Side-chain swaps in a minibinder for an ArsR family regulator

The target is an ArsR family transcriptional regulator from Bacteroidota, possibly just one domain of it.

Target sequence: MIARRDVYQAIADPTRRAIIGIVAKEPCNMKTITEQFDLSQQAISLHLKILKDCGLIKVTQQGRDRICEAKLDSLGEVSVWIDQYRQHWENKLDAMEAYVEKLKKERYGAHKK

Starting binder sequence: SKEDKKKIERKLDILESLIRRLRRLFRKIPGSSPAEVFIILQQIFDVMYAIEEILQELLKIYKKDGESRKQIEYIREIFQLLDELMYQ

Predicted structure:
Amino acid sequence: MIARRDVYQAIADPTRRAIIGIVAKEPCNMKTITEQFDLSQQAISLHLKILKDCGLIKVTQQGRDRICEAKLDSLGEVSVWIDQYRQHWENKLDAMEAYVEKLKKERYGAHKK
Amino acid sequence: SKEDKKKIERKLDILESLIRRLRRLFRKIPGSSPAEVFIILQQIFDVMYAIEEILQELLKIYKKDGESRKQIEYIREIFQLLDELMYQ
């Protein structure tokens, strides 16, 4: 049972987003993942634990290797939720644009030929 | 000053562009696969960070202009509500 907030917090980190990008293309062992970053193995392991605990990756032992693969099904809930709130975010973007237009008109009004 | 007015014009154009890009990204999410949603969310977070940065820069320029500063503060308040909506 994973809350939507936990998933958003997990993917808000640029390093965790990069890790997901790597393992979404194909399953990778932990060594291959660690080599992509200028971070310690311990730091990468912590990121992987966060992603595993919120269900965005699956880690399986395969011989001596730990294989990480993406499990992005929970991101489908984001799609439903964004669509559910369509009028709310459309209205907010409209309001922001309207204020930007007011600011641009003030600048134009100060222009004299 | 004249330099300040050009700086403001450039920043407002960038802000407008970022708002339009954010709208396009939000509109792409319905019907996207989970892998596509992940990519779009990366871009959304990047754009939202850039919008916050531009708003902070504009507030530094508009210290003395009460009316224009209020308009930028309204944009930031609306943007903060949009950011909070993402987590509901």

Every structure and every verdict on binding here comes from computation, not from experiment.

Problem: Binder residue L85, in helix 3, rests against the target's W81, Y85, H88 and W89. What does the swap L85F do?

Solution: Predicted binding stays about the same, so the starting design remains the parent sequence, on which the next variant is built. Phenylalanine keeps those neighbors and adds target I82, while a hydrogen bond from binder S68 to target E106 disappears. This largely aromatic patch seems to accept either hydrophobic side chain.

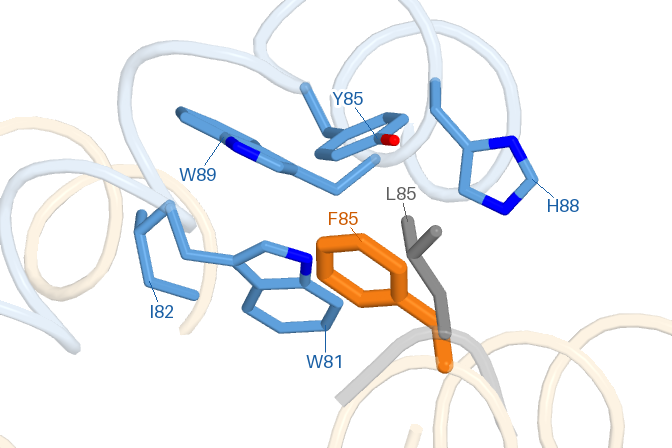
L85F beside target W81, I82, Y85, H88 and W89, with the old side chain in gray, the new one in orange and target residues in blue. The close-ups each come from a single predicted structure, whose polar contacts are dashed; the discussion ignores those that don't recur across predictions.

Problem: In binder helix 1, E16 forms a salt bridge with target K104 but also sits near the like-charged E101. How does E16N fare?

Solution: The swap is expected to neither help nor hurt. Asparagine touches target V100 and hydrogen bonds to E101. Removing the charge gives up an attraction along with a repulsion, and the two may cancel.

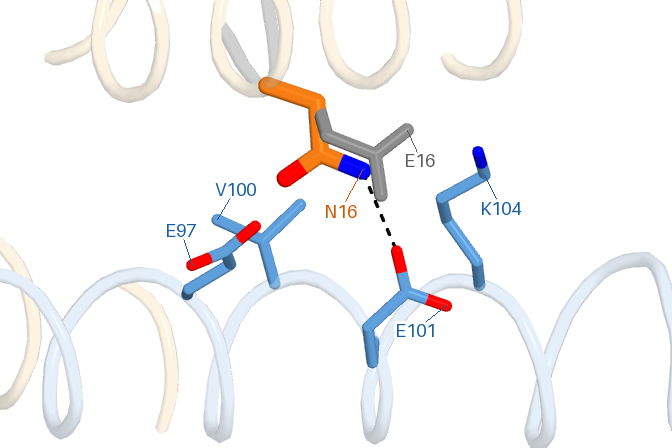
E16N with target E97, V100, E101 and K104.

Problem: L81, in binder helix 3, lies against target K92. What happens with L81F?

Solution: No real change is predicted. The ring meets the same lysine and finds no other partner, so its extra bulk apparently goes unused.

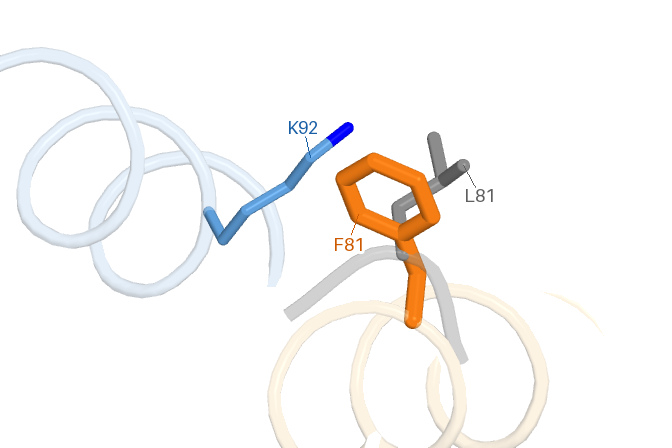
L81F with target K92.

Problem: Near the end of binder helix 3, Y87 contacts target R5 and Y8. What follows from Y87A?

Solution: The variant is expected to bind about as well as the parent sequence. The binder repositions, the backbone of A87 hydrogen bonds to target Q9, and binder D4 and I8 reach target Y108. These gains may offset the missing ring and other losses, including the salt bridge from binder R20 to target E97.

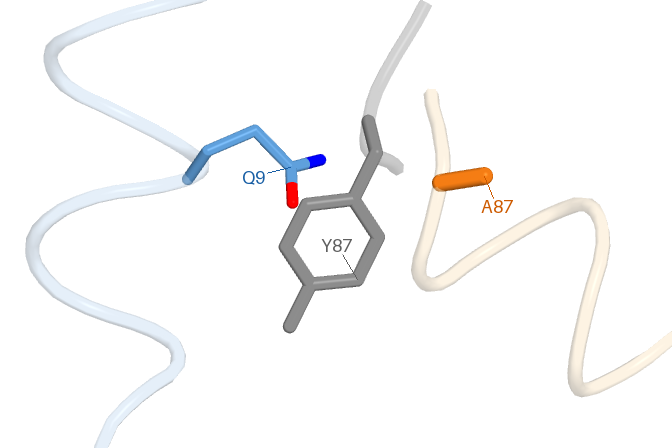
Y87A with target Q9, the old binder overlaid on the new pose.

Problem: E9, in binder helix 1, only grazes target R107. Does reversing its charge with E9R matter?

Solution: Not appreciably, according to the prediction. Arginine lies against target Y108 and hydrogen bonds to it, but such contacts at the edge of an interface may be worth little.

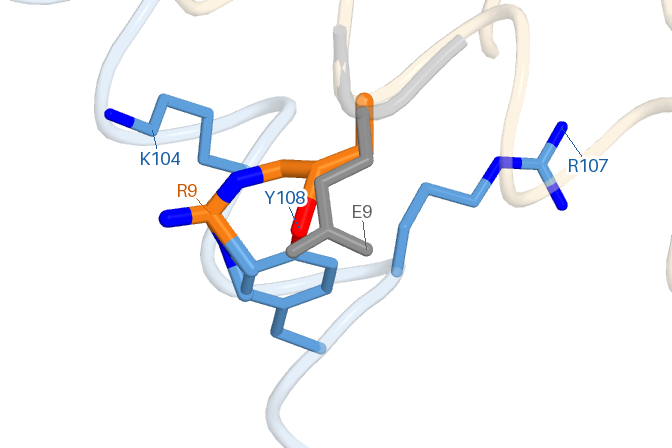
E9R with target K104, R107 and Y108.

Problem: The binder's last residue, Q88, makes only glancing contact with target R4, W81 and Y85. What does Q88N do?

Solution: Expected binding holds level. The new residue makes a backbone hydrogen bond to target R4, but its short polar side chain has little to offer the nearby aromatic rings.

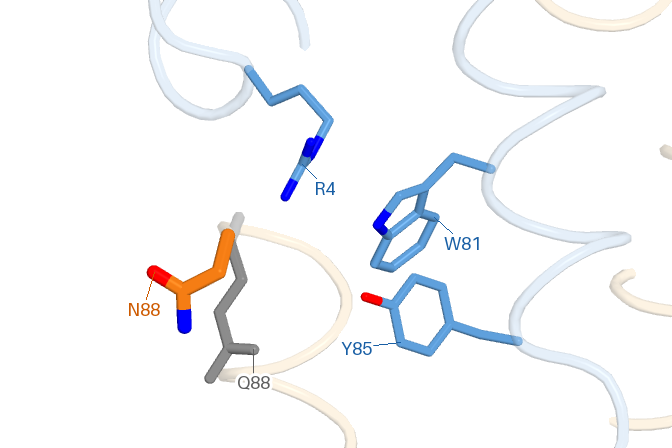
Q88N with target R4, W81 and Y85.

Problem: What about Q88M, at the same loosely engaged end of the binder?

Solution: This swap is expected to help, and the variant becomes the parent sequence. Methionine nestles against target Y8, W81 and W89 and makes a backbone hydrogen bond to R5. The binder settles into a new position, where its Y49 hydrogen bonds to the backbone of target A12 and its D4 and I8 meet target Y108, though its R20 loses the salt bridge to target E97. Since asparagine also made a backbone bond without benefit, the likelier cause is a flexible, nonpolar side chain fitting among aromatic rings.

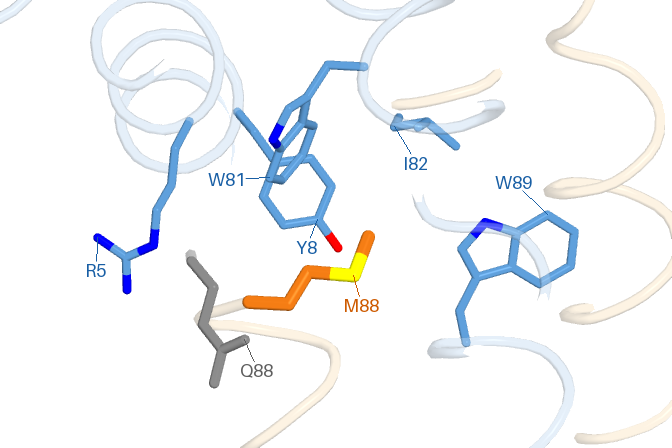
Q88M with target R5, Y8, W81, I82 and W89, the old binder overlaid on the new pose.

Problem: Binder E16 still sits between the attraction of target K104 and the repulsion of E101. How does the hydrophobic swap E16I compare?

Solution: It comes out even in predicted binding. Isoleucine leans on target E97 and V100, and binder R20 regains its salt bridge to E97. With acidic, neutral polar and nonpolar residues all tolerated, this position looks permissive.

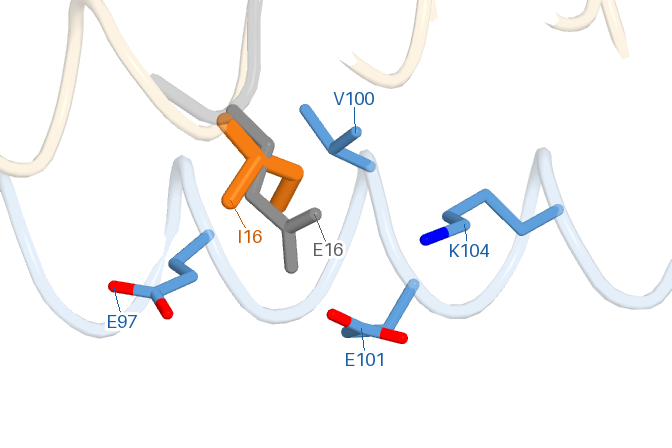
E16I with target E97, V100, E101 and K104.

Problem: F26, in binder helix 1, presses against target I82 and W89. What is the effect of F26L?

Solution: Little difference is expected. Leucine lets go of target I82 but stays on W89, which suggests that an aromatic ring is not required here.

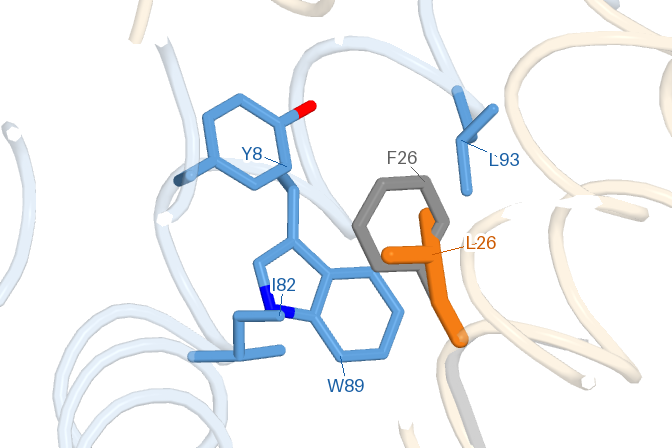
F26L with target Y8, I82, W89 and L93.

Problem: I8, early in binder helix 1, touches target Y108. What does I8V change?

Solution: The predicted effect is negligible. Valine is one carbon smaller and still reaches the tyrosine, so that carbon is probably dispensable.

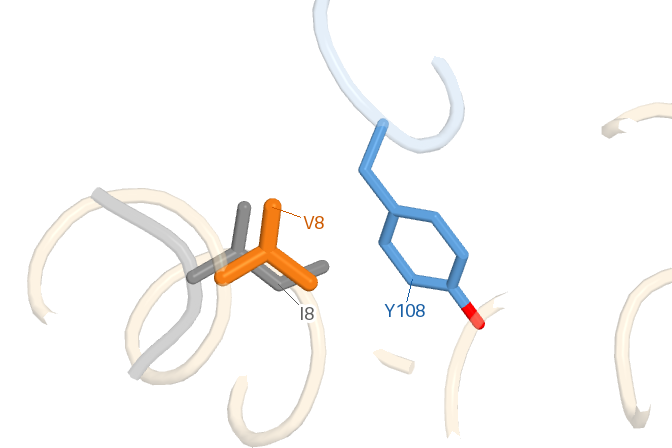
I8V with target Y108.

Problem: In binder helix 3, I78 sits against target M96 and Y99. How does the more polar I78T do?

Solution: Binding is expected to stay roughly where it is. Threonine keeps target M96 and trades Y99 for K92, while binder Y49 loses its hydrogen bond to target A12. Threonine is branched like isoleucine and retains a methyl group, which may be enough here.

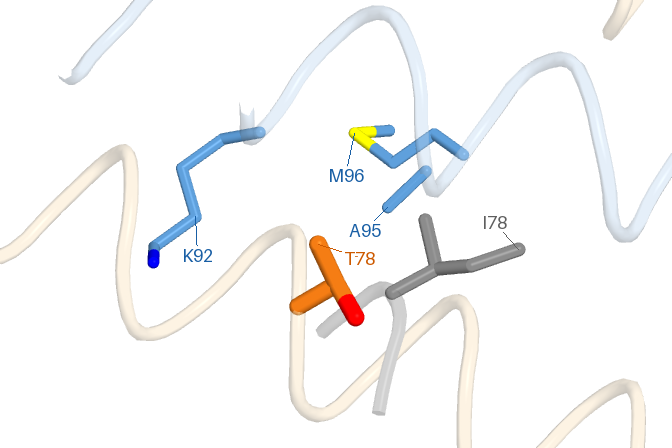
I78T with target K92, A95 and M96, the old binder overlaid on the new pose.

Problem: Back at binder F26, which contacts target I82 and W89, what does F26G do?

Solution: The swap is expected to hurt, and it is dropped. Glycine hardly reaches target W89, and binder R27 also loses touch with that ring, although binder L22 now meets it. Given that leucine was tolerated, the position probably needs hydrophobic bulk. Glycine's flexibility may also weaken the helix.

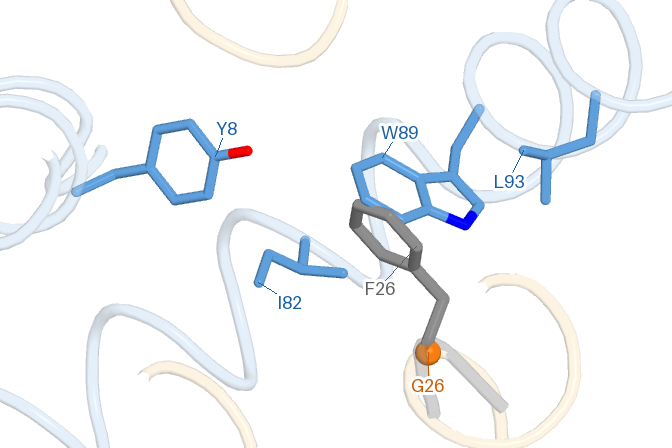
F26G with target Y8, I82, W89 and L93.

Problem: The binder's first residue, S1, just brushes target Y108. What comes of S1L?

Solution: The prediction scarcely moves. Leucine is no more engaged than serine, so the added nonpolar surface seems to have nowhere to be buried.

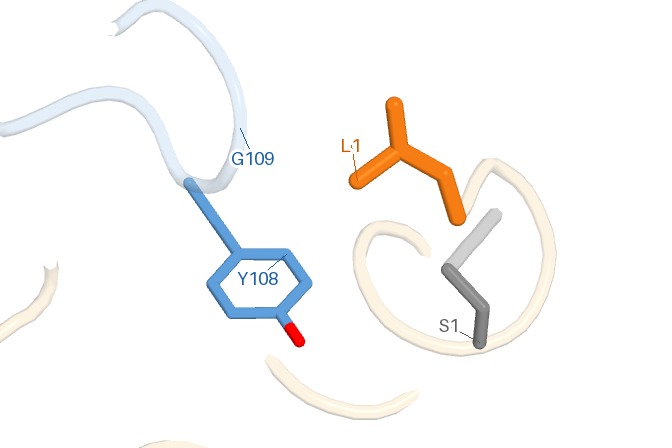
S1L with target Y108 and G109.

Problem: F45, in binder helix 2, lies on target Y8, I11 and A12. How does F45W fare?

Solution: Tryptophan is expected to help, and it joins M88 in the parent sequence. It keeps the old neighbors, extends to target Q9 and hydrogen bonds to the backbone of Y8, while binder Y87 loses a backbone bond to target R5. The indole probably suits this site because it offers both a broader face and an NH donor, which phenylalanine lacks.

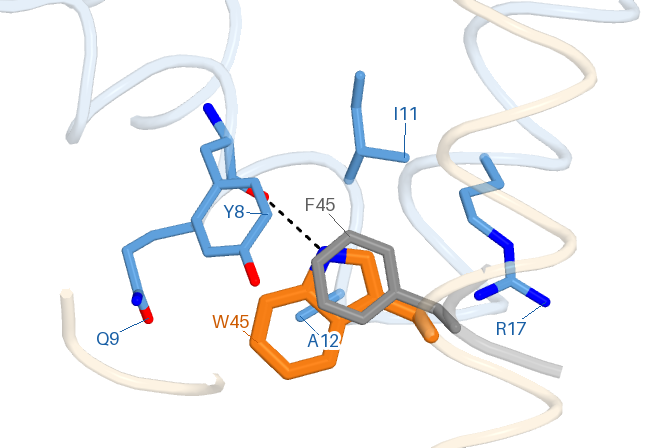
F45W with target Y8, Q9, I11, A12 and R17.

Problem: In the current parent sequence, binder L81 contacts target K92, A95, M96 and Y99. What happens with L81A?

Solution: This is expected to hurt badly, so leucine stays. Alanine reaches only K92, and the binder shifts. Its W45 loses the hydrogen bond to target Y8, and its D46 loses a salt bridge to target R17. A large nonpolar residue here probably helps seat the whole binder, which fits the tolerance for phenylalanine, though that was seen in the earlier pose.

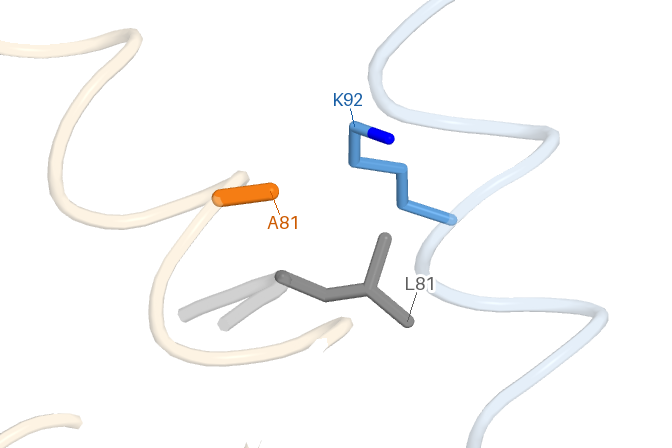
L81A with target K92, the old binder overlaid on the new pose.

Problem: I29, at the end of binder helix 1, touches target S79 and I82. What does I29V do?

Solution: Predicted binding is essentially unchanged. Valine keeps both partners, although binder F26 slips off target I82. A smaller branched side chain appears sufficient.

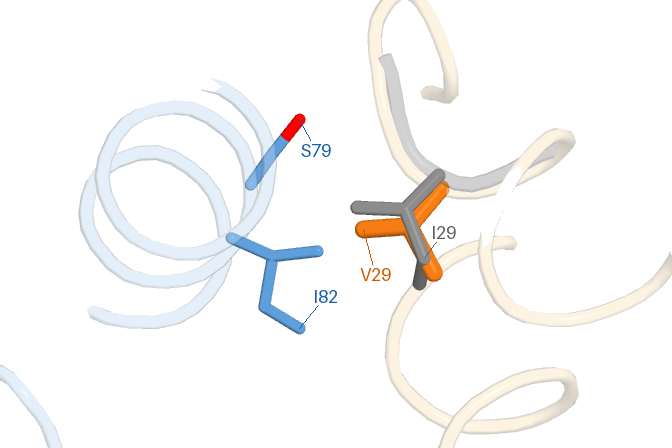
I29V with target S79 and I82.

Problem: Binder E9 now has no consistent contact with the target. What is the result of E9D?

Solution: Neither help nor harm is expected. Aspartate forms a salt bridge with target R107, but exposed ion pairs compete with water, which may be why either charge is tolerated at this position.

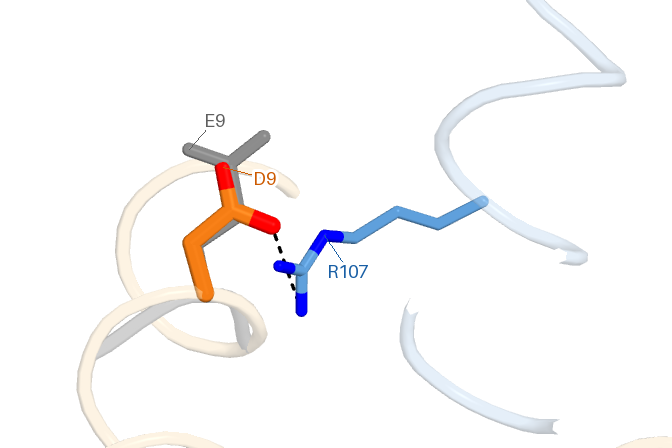
E9D with target R107.

Problem: K5, in binder helix 1, is only loosely in touch with target R107. Does the charge reversal K5E make a difference?

Solution: The variant is predicted to match the parent sequence. Glutamate could in principle pair with the arginine, but it stays just as marginal as the lysine.

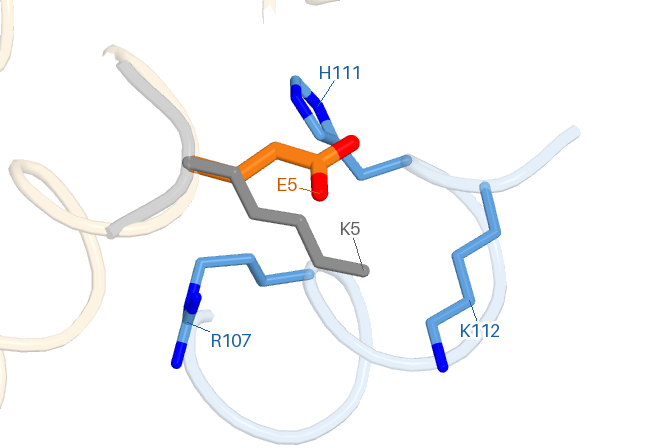
K5E with target R107, H111 and K112.

Problem: Y62, in binder helix 2, rests on target L103. What does removing its hydroxyl with Y62F do?

Solution: The swap is expected to hurt a great deal, and it is discarded. The binder moves, F62 meets target R107 instead, and binder W45 loses its hydrogen bond to target Y8 and its contacts with Q9 and I11. Disruption around W45 may account for the drop, but the contacts do not explain why the hydroxyl matters, since it shows no hydrogen bond to the target.

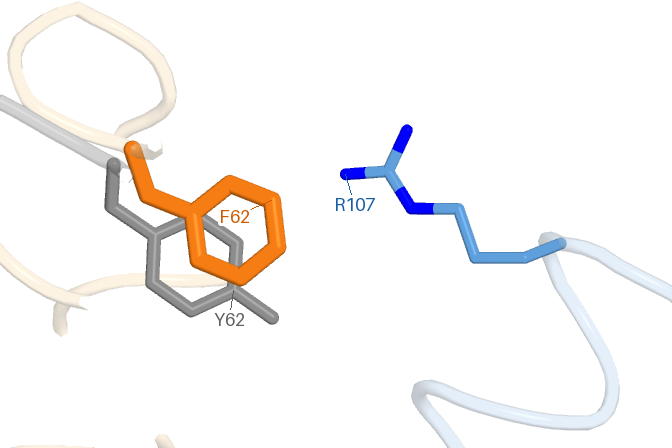
Y62F with target R107, the old binder overlaid on the new pose.

The best design carries Q88M and F45W. It is expected to bind far better than the starting design, and its interface is modelled with confidence.

Final binder sequence: SKEDKKKIERKLDILESLIRRLRRLFRKIPGSSPAEVFIILQQIWDVMYAIEEILQELLKIYKKDGESRKQIEYIREIFQLLDELMYM

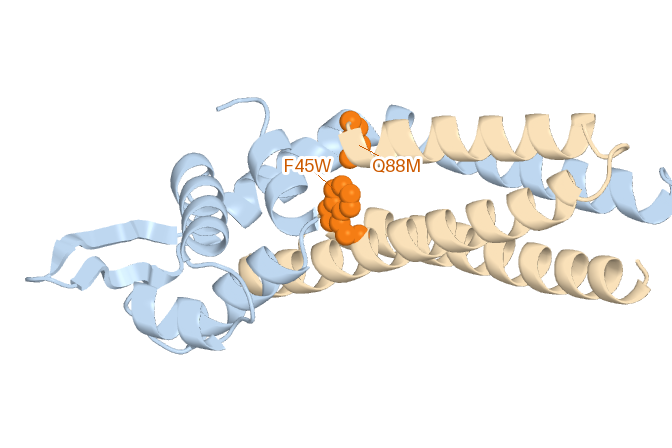
The final complex, with the target in pale blue, the binder in pale orange and the side chains that differ from the start as orange spheres.

For this target, the predictions favor well-placed hydrophobic bulk. They prefer tryptophan at binder position 45, covering target Y8, Q9, I11 and A12 and bonding to the backbone, and methionine at 88, among target Y8, W81 and W89. Position 26 needs a sizable nonpolar residue against target W89, either phenylalanine or leucine. Position 81 favors leucine along the target's K92 to Y99 stretch, and 62 favors tyrosine beside target L103. The model also places binder F38 against target I11 and I20, and pairs binder R23 with target E90, D94 and E97, though neither position was varied.

The swaps to avoid, by these predictions, are glycine at 26, alanine at 81 and phenylalanine at 62. The last two both displace the binder and loosen W45. Binder positions 1, 5, 8, 9 and 16 accept the changes tried without a predicted gain, even when a new hydrogen bond or salt bridge appears.